The target is a Streptomyces protein-disulfide isomerase, or possibly one domain of it: MSDSSPARTDAPVLDVWCELQCPDCRTALDDVRALRARYGDRLELRLRHFPLEKHKHAFAAAQAAEEALEQGKGWEYVEAVLERVAELDGRGEPLLVEVAGELGLDAEEFDTALIDGRHILVVDADQAEGKAIGVTGTPTYVIGGERLDGGKSQEGLRERIEEIADRLLADRSGQGA

The starting design is a 65-residue minibinder: SRAEKLRQILRYLEAMIALAEHYRRRMKVLREEGEDDKKEEEEDREAFMKKMMRKIKLIVKILAA

This is the structural model for those sequences.
Amino acid sequence: MSDSSPARTDAPVLDVWCELQCPDCRTALDDVRALRARYGDRLELRLRHFPLEKHKHAFAAAQAAEEALEQGKGWEYVEAVLERVAELDGRGEPLLVEVAGELGLDAEEFDTALIDGRHILVVDADQAEGKAIGVTGTPTYVIGGERLDGGKSQEGLRERIEEIADRLLADRSGQGA
Amino acid sequence: SRAEKLRQILRYLEAMIALAEHYRRRMKVLREEGEDDKKEEEEDREAFMKKMMRKIKLIVKILAA
Repeated sequence: MSDSSPARTDAPVLDVWCELQCPDCRTALDDVRALRARYGDRLELRLRHFPLEKHKHAFAAAQAAEEALEQGKGWEYVEAVLERVAELDGRGEPLLVEVAGELGLDAEEFDTALIDGRHILVVDADQAEGKAIGVTGTPTYVIGGERLDGGKSQEGLRERIEEIADRLLADRSGQGA
Repeated sequence: SRAEKLRQILRYLEAMIALAEHYRRRMKVLREEGEDDKKEEEEDREAFMKKMMRKIKLIVKILAA
């Protein structure tokens, strides 16, 4: 048996523009999980923040996700918060800290990050970039230069993402699919 | 070093500007959607002021060191 993962030199990137107070992003978790399972390190799923101003806790939740990413559990954190999206409206930042604790993150550092704003500029820059490239809702996927809007319907999107990803991987490896 | 202190202060100031702009955009959305959210608006204001004051205190601490 071998424990080595395939080496990647320049893995294609799937940008996932999402917002943690968004029910449609919760619905998208099945696709995110399937893509991570299918591609592993051969496809980089990159979280891109797009908090909607009308959602009271989305901006704080985006900062929380950045702190979780810095502590090594970014996607685990996003999934955990989205599974409890119905609670977030009523609970706010206490829920964000509770989830961090459940994942074994450093809770004191996590709470401090939500207060001192260390991730605000990253979140703001993501939101501005999303607006500049035409993101208007969440989730929105970008891969291979193609923007795929999942905010209205997510049917067929995973299959389209896989088609693009497979093409990009075949081009980079020099080995045809 | 003095240069590191100044860069950190600048980062906090930039974060404060971004937080203030986020607060302004959110208050505009809430006003356009009606008055039912007065309690939520007050909670937003308190959270905003707490985070701004925390950054001001950090800047003062850096300058005082």

The site combines helical and loop surfaces of the target. On the binder's first helix, Glu14, Ala18 and His22 rest against target Leu121, Asp124 and Phe59, respectively, while Arg25, Arg26 and Val29 meet the target loop running from Glu53 to Lys56. On the second helix, Glu43 and Lys51 form salt bridges with target Lys56 and Glu93.

All structures and binding effects described here are computed rather than measured. Each mutant is built on and compared with the baseline, the best design so far.

## Mutant 1: positions 40 and 50

The binder's edits are glutamate 40 to phenylalanine and lysine 50 to asparagine. Glu40 grazes target Lys56, and Lys50 has no lasting contact. Relative to the baseline, the predicted interaction is neither stronger nor weaker, so the starting design stays. Neither new residue settles on the target, which may explain the indifference, although new contacts appear elsewhere with target Ile115 and Gly117.

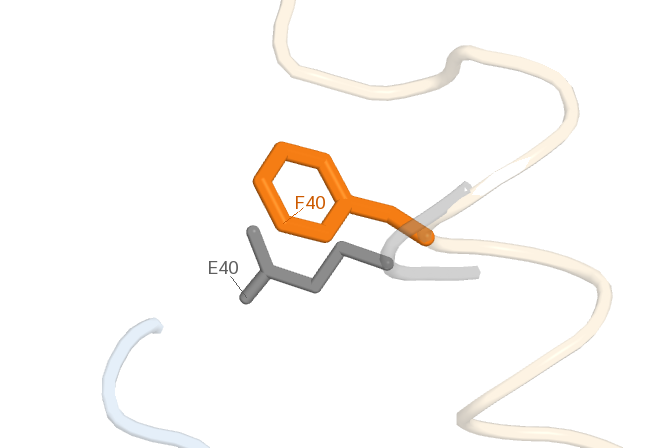
Glutamate 40 to phenylalanine, with the old binder laid onto the new pose and the old side chain gray, the new one orange and no target residue (blue in close-ups) near enough to draw. The close-ups each come from a single predicted structure, whose polar contacts are dashed; the text goes by what most predictions agree on, which may be fewer bonds.

## Mutant 2: positions 43 and 55

Glutamate 43 to leucine is paired with lysine 55 to tyrosine. Glu43 forms the salt bridge with target Lys56, while Lys55 brushes target Ile115, Asp116, Gly117 and Ile120. Following these edits, the target is predicted to be bound less well, and the baseline stands. The mutant cannot be placed reliably. The lost charge pair or the bulky ring could be responsible.

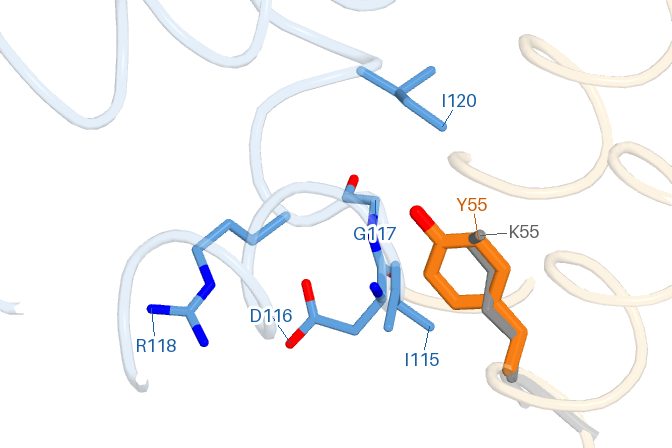
Lysine 55 to tyrosine, laid onto the earlier pose, near target Ile115, Asp116, Gly117 and Ile120.

## Mutant 3: positions 14 and 55

Here the edits are glutamate 14 to alanine and lysine 55 to leucine. Glu14 lies against target Leu121, and Lys55 skims the stretch from target Ile115 to Ile120. After both edits, the binder is expected to bind far more tightly, and this becomes the baseline. Ala14 keeps the Leu121 contact, while Leu55 just reaches target Asp116 and Gly117. With no contacts gained, the benefit may come from removing charges beside a partly hydrophobic surface, though neither edit can be credited alone.

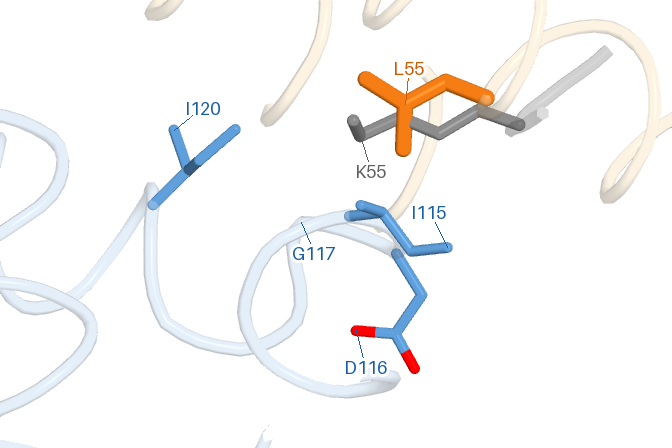
Lysine 55 to leucine beside target Ile115, Asp116, Gly117 and Ile120.

## Mutant 4: positions 15 and 51

This mutant combines alanine 15 to serine with lysine 51 to arginine. Ala15 touches target Ile120, and Lys51 pairs with target Glu93. Predicted binding surpasses that of the baseline, and both edits carry forward. Ser15 contacts target Ile120 and Leu121, while Arg51 trades the salt bridge for a hydrogen bond to the backbone of target Leu114. Arginine's reach and multiple hydrogen-bond donors may help, as may serine's extra contact.

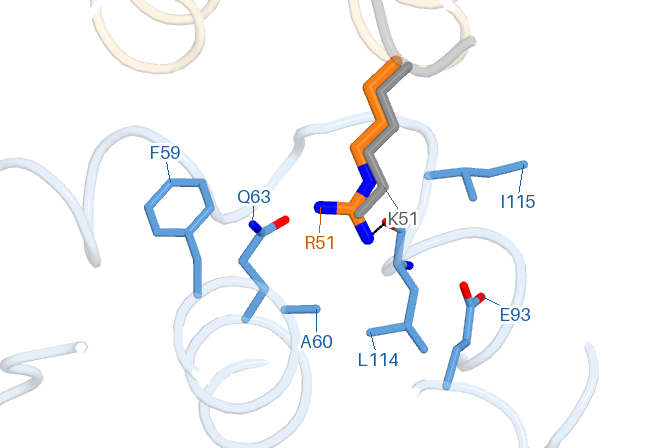
Lysine 51 to arginine among target Phe59, Glu93, Leu114 and Ile115.

## Mutant 5: positions 10 and 58

The edits are leucine 10 to alanine and leucine 58 to lysine. Leu10 has no regular partner on the target, and Leu58 leans on target Asp116. In silico, affinity is on par with the baseline, which is retained. Ala10 stays clear of the target, while Lys58 keeps the Asp116 contact and adds a salt bridge. Such a pair may earn little if water competes for both charges.

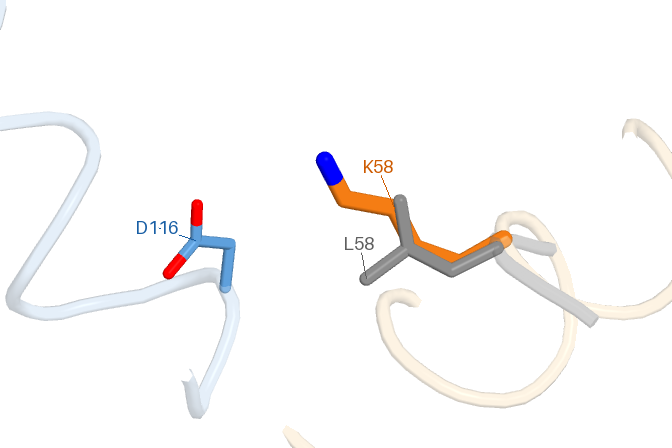
Leucine 58 to lysine next to target Asp116.

## Mutant 6: positions 26 and 40

Arginine 26 to aspartate accompanies glutamate 40 to histidine. Arg26 hydrogen-bonds to the backbone of target Glu53 and Lys54 and lies along target Lys56, which Glu40 touches lightly. Introducing these edits sharply lowers predicted affinity, and neither is kept. No dependable binding geometry emerges. Position 40 tolerates phenylalanine in mutant 1, so suspicion falls on Asp26, which is short, cannot donate arginine's hydrogen bonds and brings negative charge toward target Glu53.

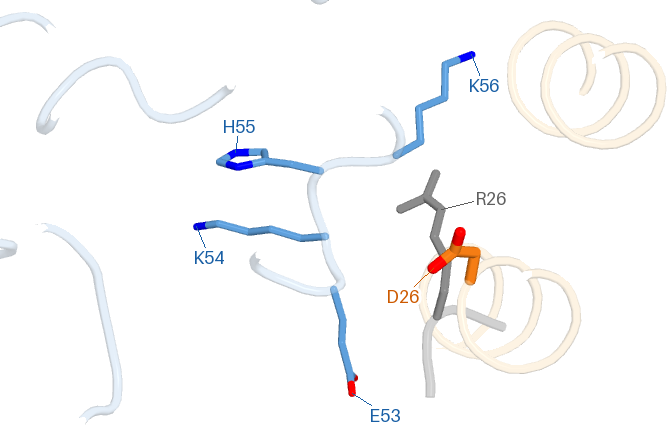
Arginine 26 to aspartate at the target loop from Glu53 to Lys56.

## Mutant 7: positions 44 and 51

The binder receives aspartate 44 to phenylalanine and arginine 51 to tyrosine. Asp44 grazes target Lys56, and Arg51 bonds to the backbone of target Leu114. Relative to the baseline, the modelled interaction is weaker, so the edits are dropped. Phe44 finds no stable partner, while Tyr51 lies against target Ile115, Gly117 and Ile120. That packing may not repay the lost hydrogen bond and charge, although removing Asp44 could also matter.

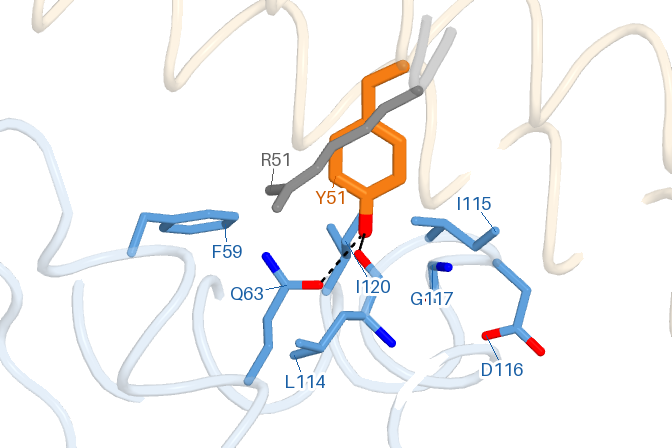
Arginine 51 to tyrosine near target Leu114, Ile115, Gly117 and Ile120.

## Mutant 8: positions 11 and 44

The edits are arginine 11 to leucine and aspartate 44 to glutamate. Arg11 and Asp44 only skim target Leu121 and Lys56, respectively. Following these edits, the target is expected to be bound less well than by the baseline, which stays. Both replacements keep the same faint contacts, so the contacts do not explain the decline.

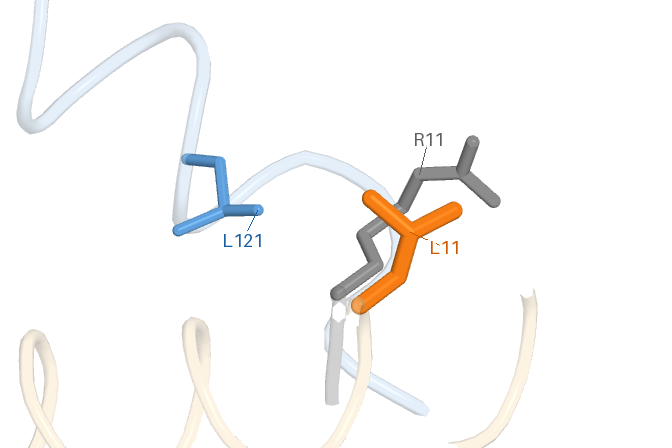
Arginine 11 to leucine beside target Leu121.

## Mutant 9: positions 15 and 58

Serine 15 to lysine comes with leucine 58 to tyrosine. Ser15 sits against target Ile120 and Leu121, and Leu58 against target Asp116. After these edits, the binder is predicted to bind much as before, and the baseline is unchanged. Lys15 keeps both contacts and adds target Gly117, while Tyr58 still meets Asp116. Position 58 seems permissive, and lysine's flexible chain may bend to fit at 15.

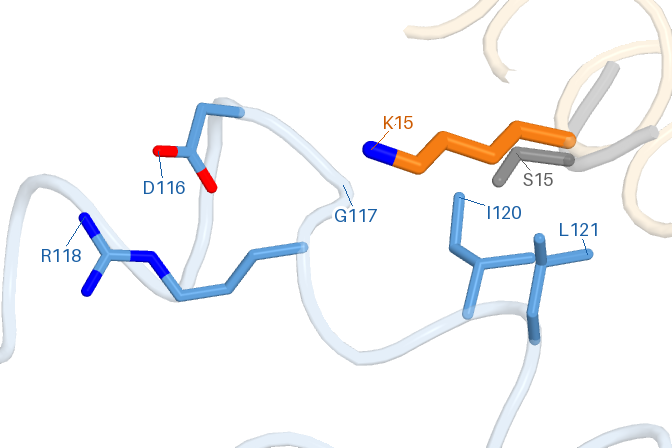
Serine 15 to lysine near target Gly117, Ile120 and Leu121.

## Mutant 10: positions 26 and 51

The edits are arginine 26 to tyrosine and arginine 51 to phenylalanine. The arginines hydrogen-bond to the target backbone, Arg26 at Glu53 and Lys54, and Arg51 at Leu114. Predicted binding trails that of the baseline by a wide margin, and the mutant is set aside. Its position on the target is uncertain. Rigid, uncharged rings probably cannot reproduce those bonds, but the cost cannot be divided between the two sites.

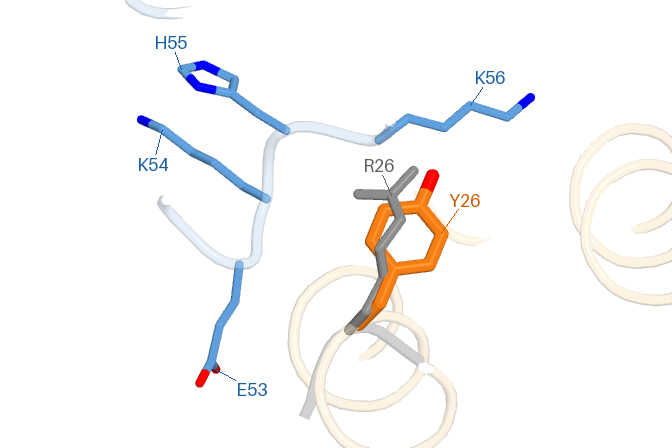
Arginine 26 to tyrosine by target Glu53, Lys54, His55 and Lys56.

## Mutant 11: positions 15 and 55

Serine 15 to leucine is combined with leucine 55 to tyrosine. Ser15 contacts target Ile120 and Leu121, while Leu55 brushes target Asp116, Gly117 and Ile120. In silico, affinity declines steeply, and the baseline holds. Leu15 adds target Gly117, and Tyr55 rests on Asp116, which binder Leu58 no longer contacts. Binder Arg25 gains a salt bridge with target Asp124. Two enlarged side chains may crowd the same patch, consistent with the earlier decline involving Tyr55.

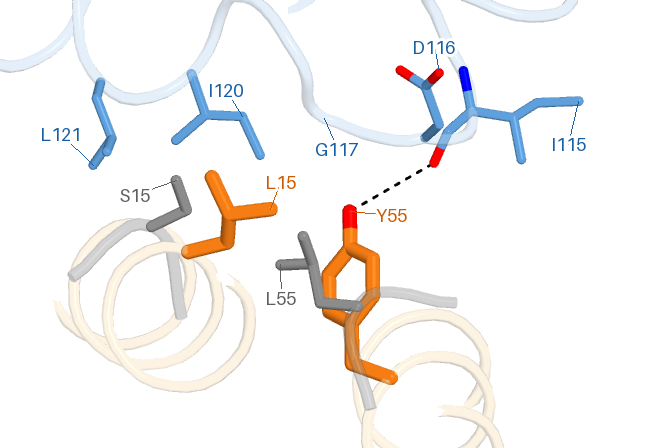
Serine 15 to leucine and leucine 55 to tyrosine around target Asp116, Gly117, Ile120 and Leu121.

## Mutant 12: positions 25 and 26

The edits are arginine 25 to lysine and arginine 26 to phenylalanine. Arg25 forms a salt bridge with target Glu53 and a hydrogen bond with target Gln127, close to the like charge of target Lys131. Arg26 holds the backbone of the target's Glu53 loop. Introducing the pair greatly lowers computed affinity, so neither edit is kept. The mutant has no trustworthy placement. Lys25 preserves the charge, and as in mutants 6 and 10, losing Arg26 is a likely cause, though it is not isolated.

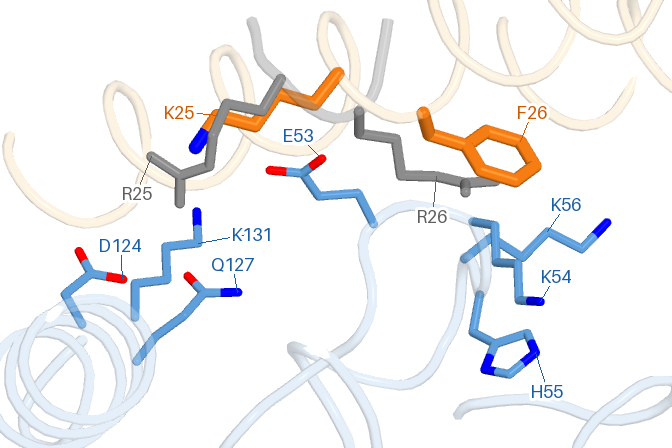
Arginine 25 to lysine and arginine 26 to phenylalanine near target Glu53, Lys54, Lys56 and Gln127.

## Mutant 13: positions 15 and 18

Serine 15 to threonine joins alanine 18 to valine. Ser15 touches target Ile120 and Leu121, and Ala18 touches target Asp124. Relative to the baseline, the predicted interaction is weaker, and the mutant is discarded. Thr15 exchanges Leu121 for target Gly117, while Val18 meets Ile120, Leu121 and Asp124. Both new residues branch next to the backbone, and either might fit awkwardly or strain the helix.

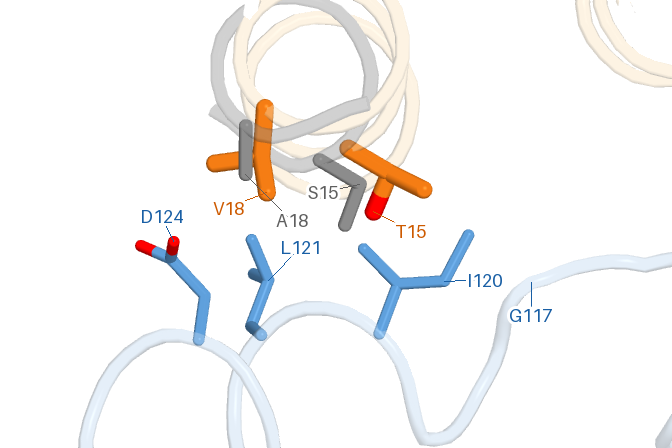
Serine 15 to threonine and alanine 18 to valine against target Gly117, Ile120, Leu121 and Asp124.

## Mutant 14: positions 18 and 21

The edits are alanine 18 to valine and glutamate 21 to arginine. Ala18 rests on target Asp124, and Glu21 has no persistent contact. Following these edits, the target is predicted to be bound better, and this becomes the baseline. Val18 contacts target Ile120 and Asp124, and Arg21 forms a salt bridge with Asp124. Binder Lys50 and Arg51 gain contact with target Ile115, while Arg25 loses its bond to target Gln127. Reversing a charge near Asp124 plausibly helps, and valine's presence here points toward Thr15 as the difficulty in mutant 13.

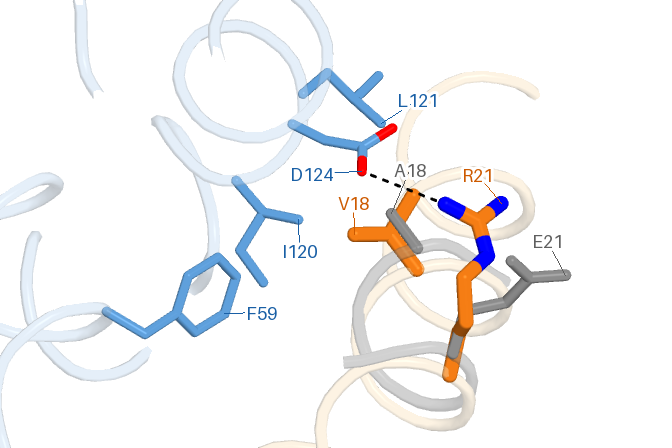
Alanine 18 to valine and glutamate 21 to arginine near target Phe59, Ile120, Leu121 and Asp124.

## Mutant 15: positions 15 and 54

Serine 15 to threonine is paired with arginine 54 to lysine. Ser15 lies against target Ile120, and Arg54 against target Ile115 and Asp116. After these edits, the binder is expected to bind far more loosely, and the baseline remains. Thr15 adds target Gly117, while Lys54 keeps only Ile115. Binder Tyr12 gains target Asp116, but binder Ala14, Glu40 and Lys50 lose their contacts with target Leu121, Lys56 and Ile115. Threonine's branch may shift the binder, and the shorter lysine may add to the loss.

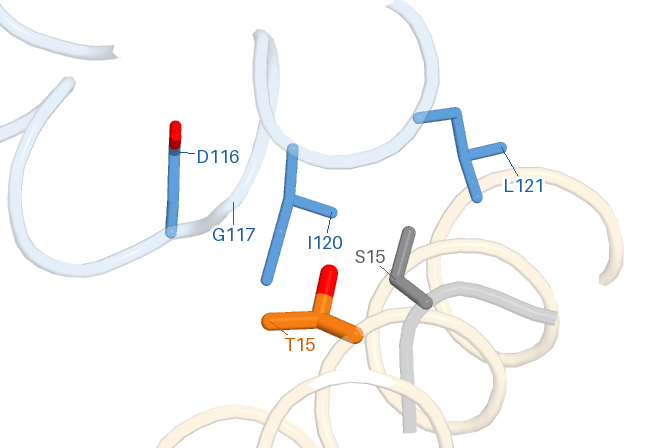
Serine 15 to threonine beside target Asp116, Gly117, Ile120 and Leu121.

## What the target favors

The best design overall is mutant 14, which has a confidently modelled interface and is predicted to bind far better than the start: SRAEKLRQILRYLASMIVLARHYRRRMKVLREEGEDDKKEEEEDREAFMKRMMRLIKLIVKILAA

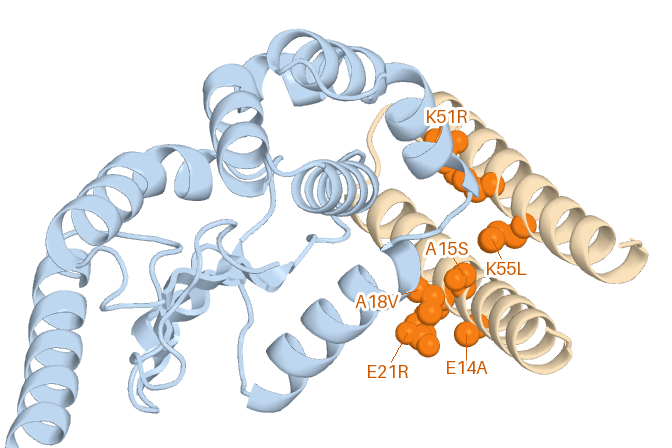
The final complex, with the target pale blue, the binder pale orange and side chains that differ from the start as orange spheres.

The design carries Ala14, Ser15, Val18, Arg21, Arg51 and Leu55. Because edits come in pairs, their individual contributions remain inferences.

The predictions favor compact, uncharged binder residues at 14, 15 and 18, which, with Leu19, cover target Ile120 and Leu121. His22 rests on target Phe59. Around this patch they favor long, charged side chains. Binder Arg21 pairs with target Asp124, Arg25 and Arg26 hold the Glu53 loop, and Glu43 pairs with target Lys56. In the final model, binder Arg51 forms a salt bridge with target Glu93 and joins Lys50 and Arg54 against target Ile115.

The predictions argue most consistently against replacing binder Arg26. They also disfavor mutants with aromatic rings at 51 or 55, where arginine and leucine respectively fare best, with threonine or leucine at 15, or with Asp44 replaced. Lysine is tolerated at 15, and position 58 accepts varied side chains. Extra contacts alone do not ensure better predicted binding: this target appears to favor uncrowded packing bordered by well-placed charges and hydrogen bonds.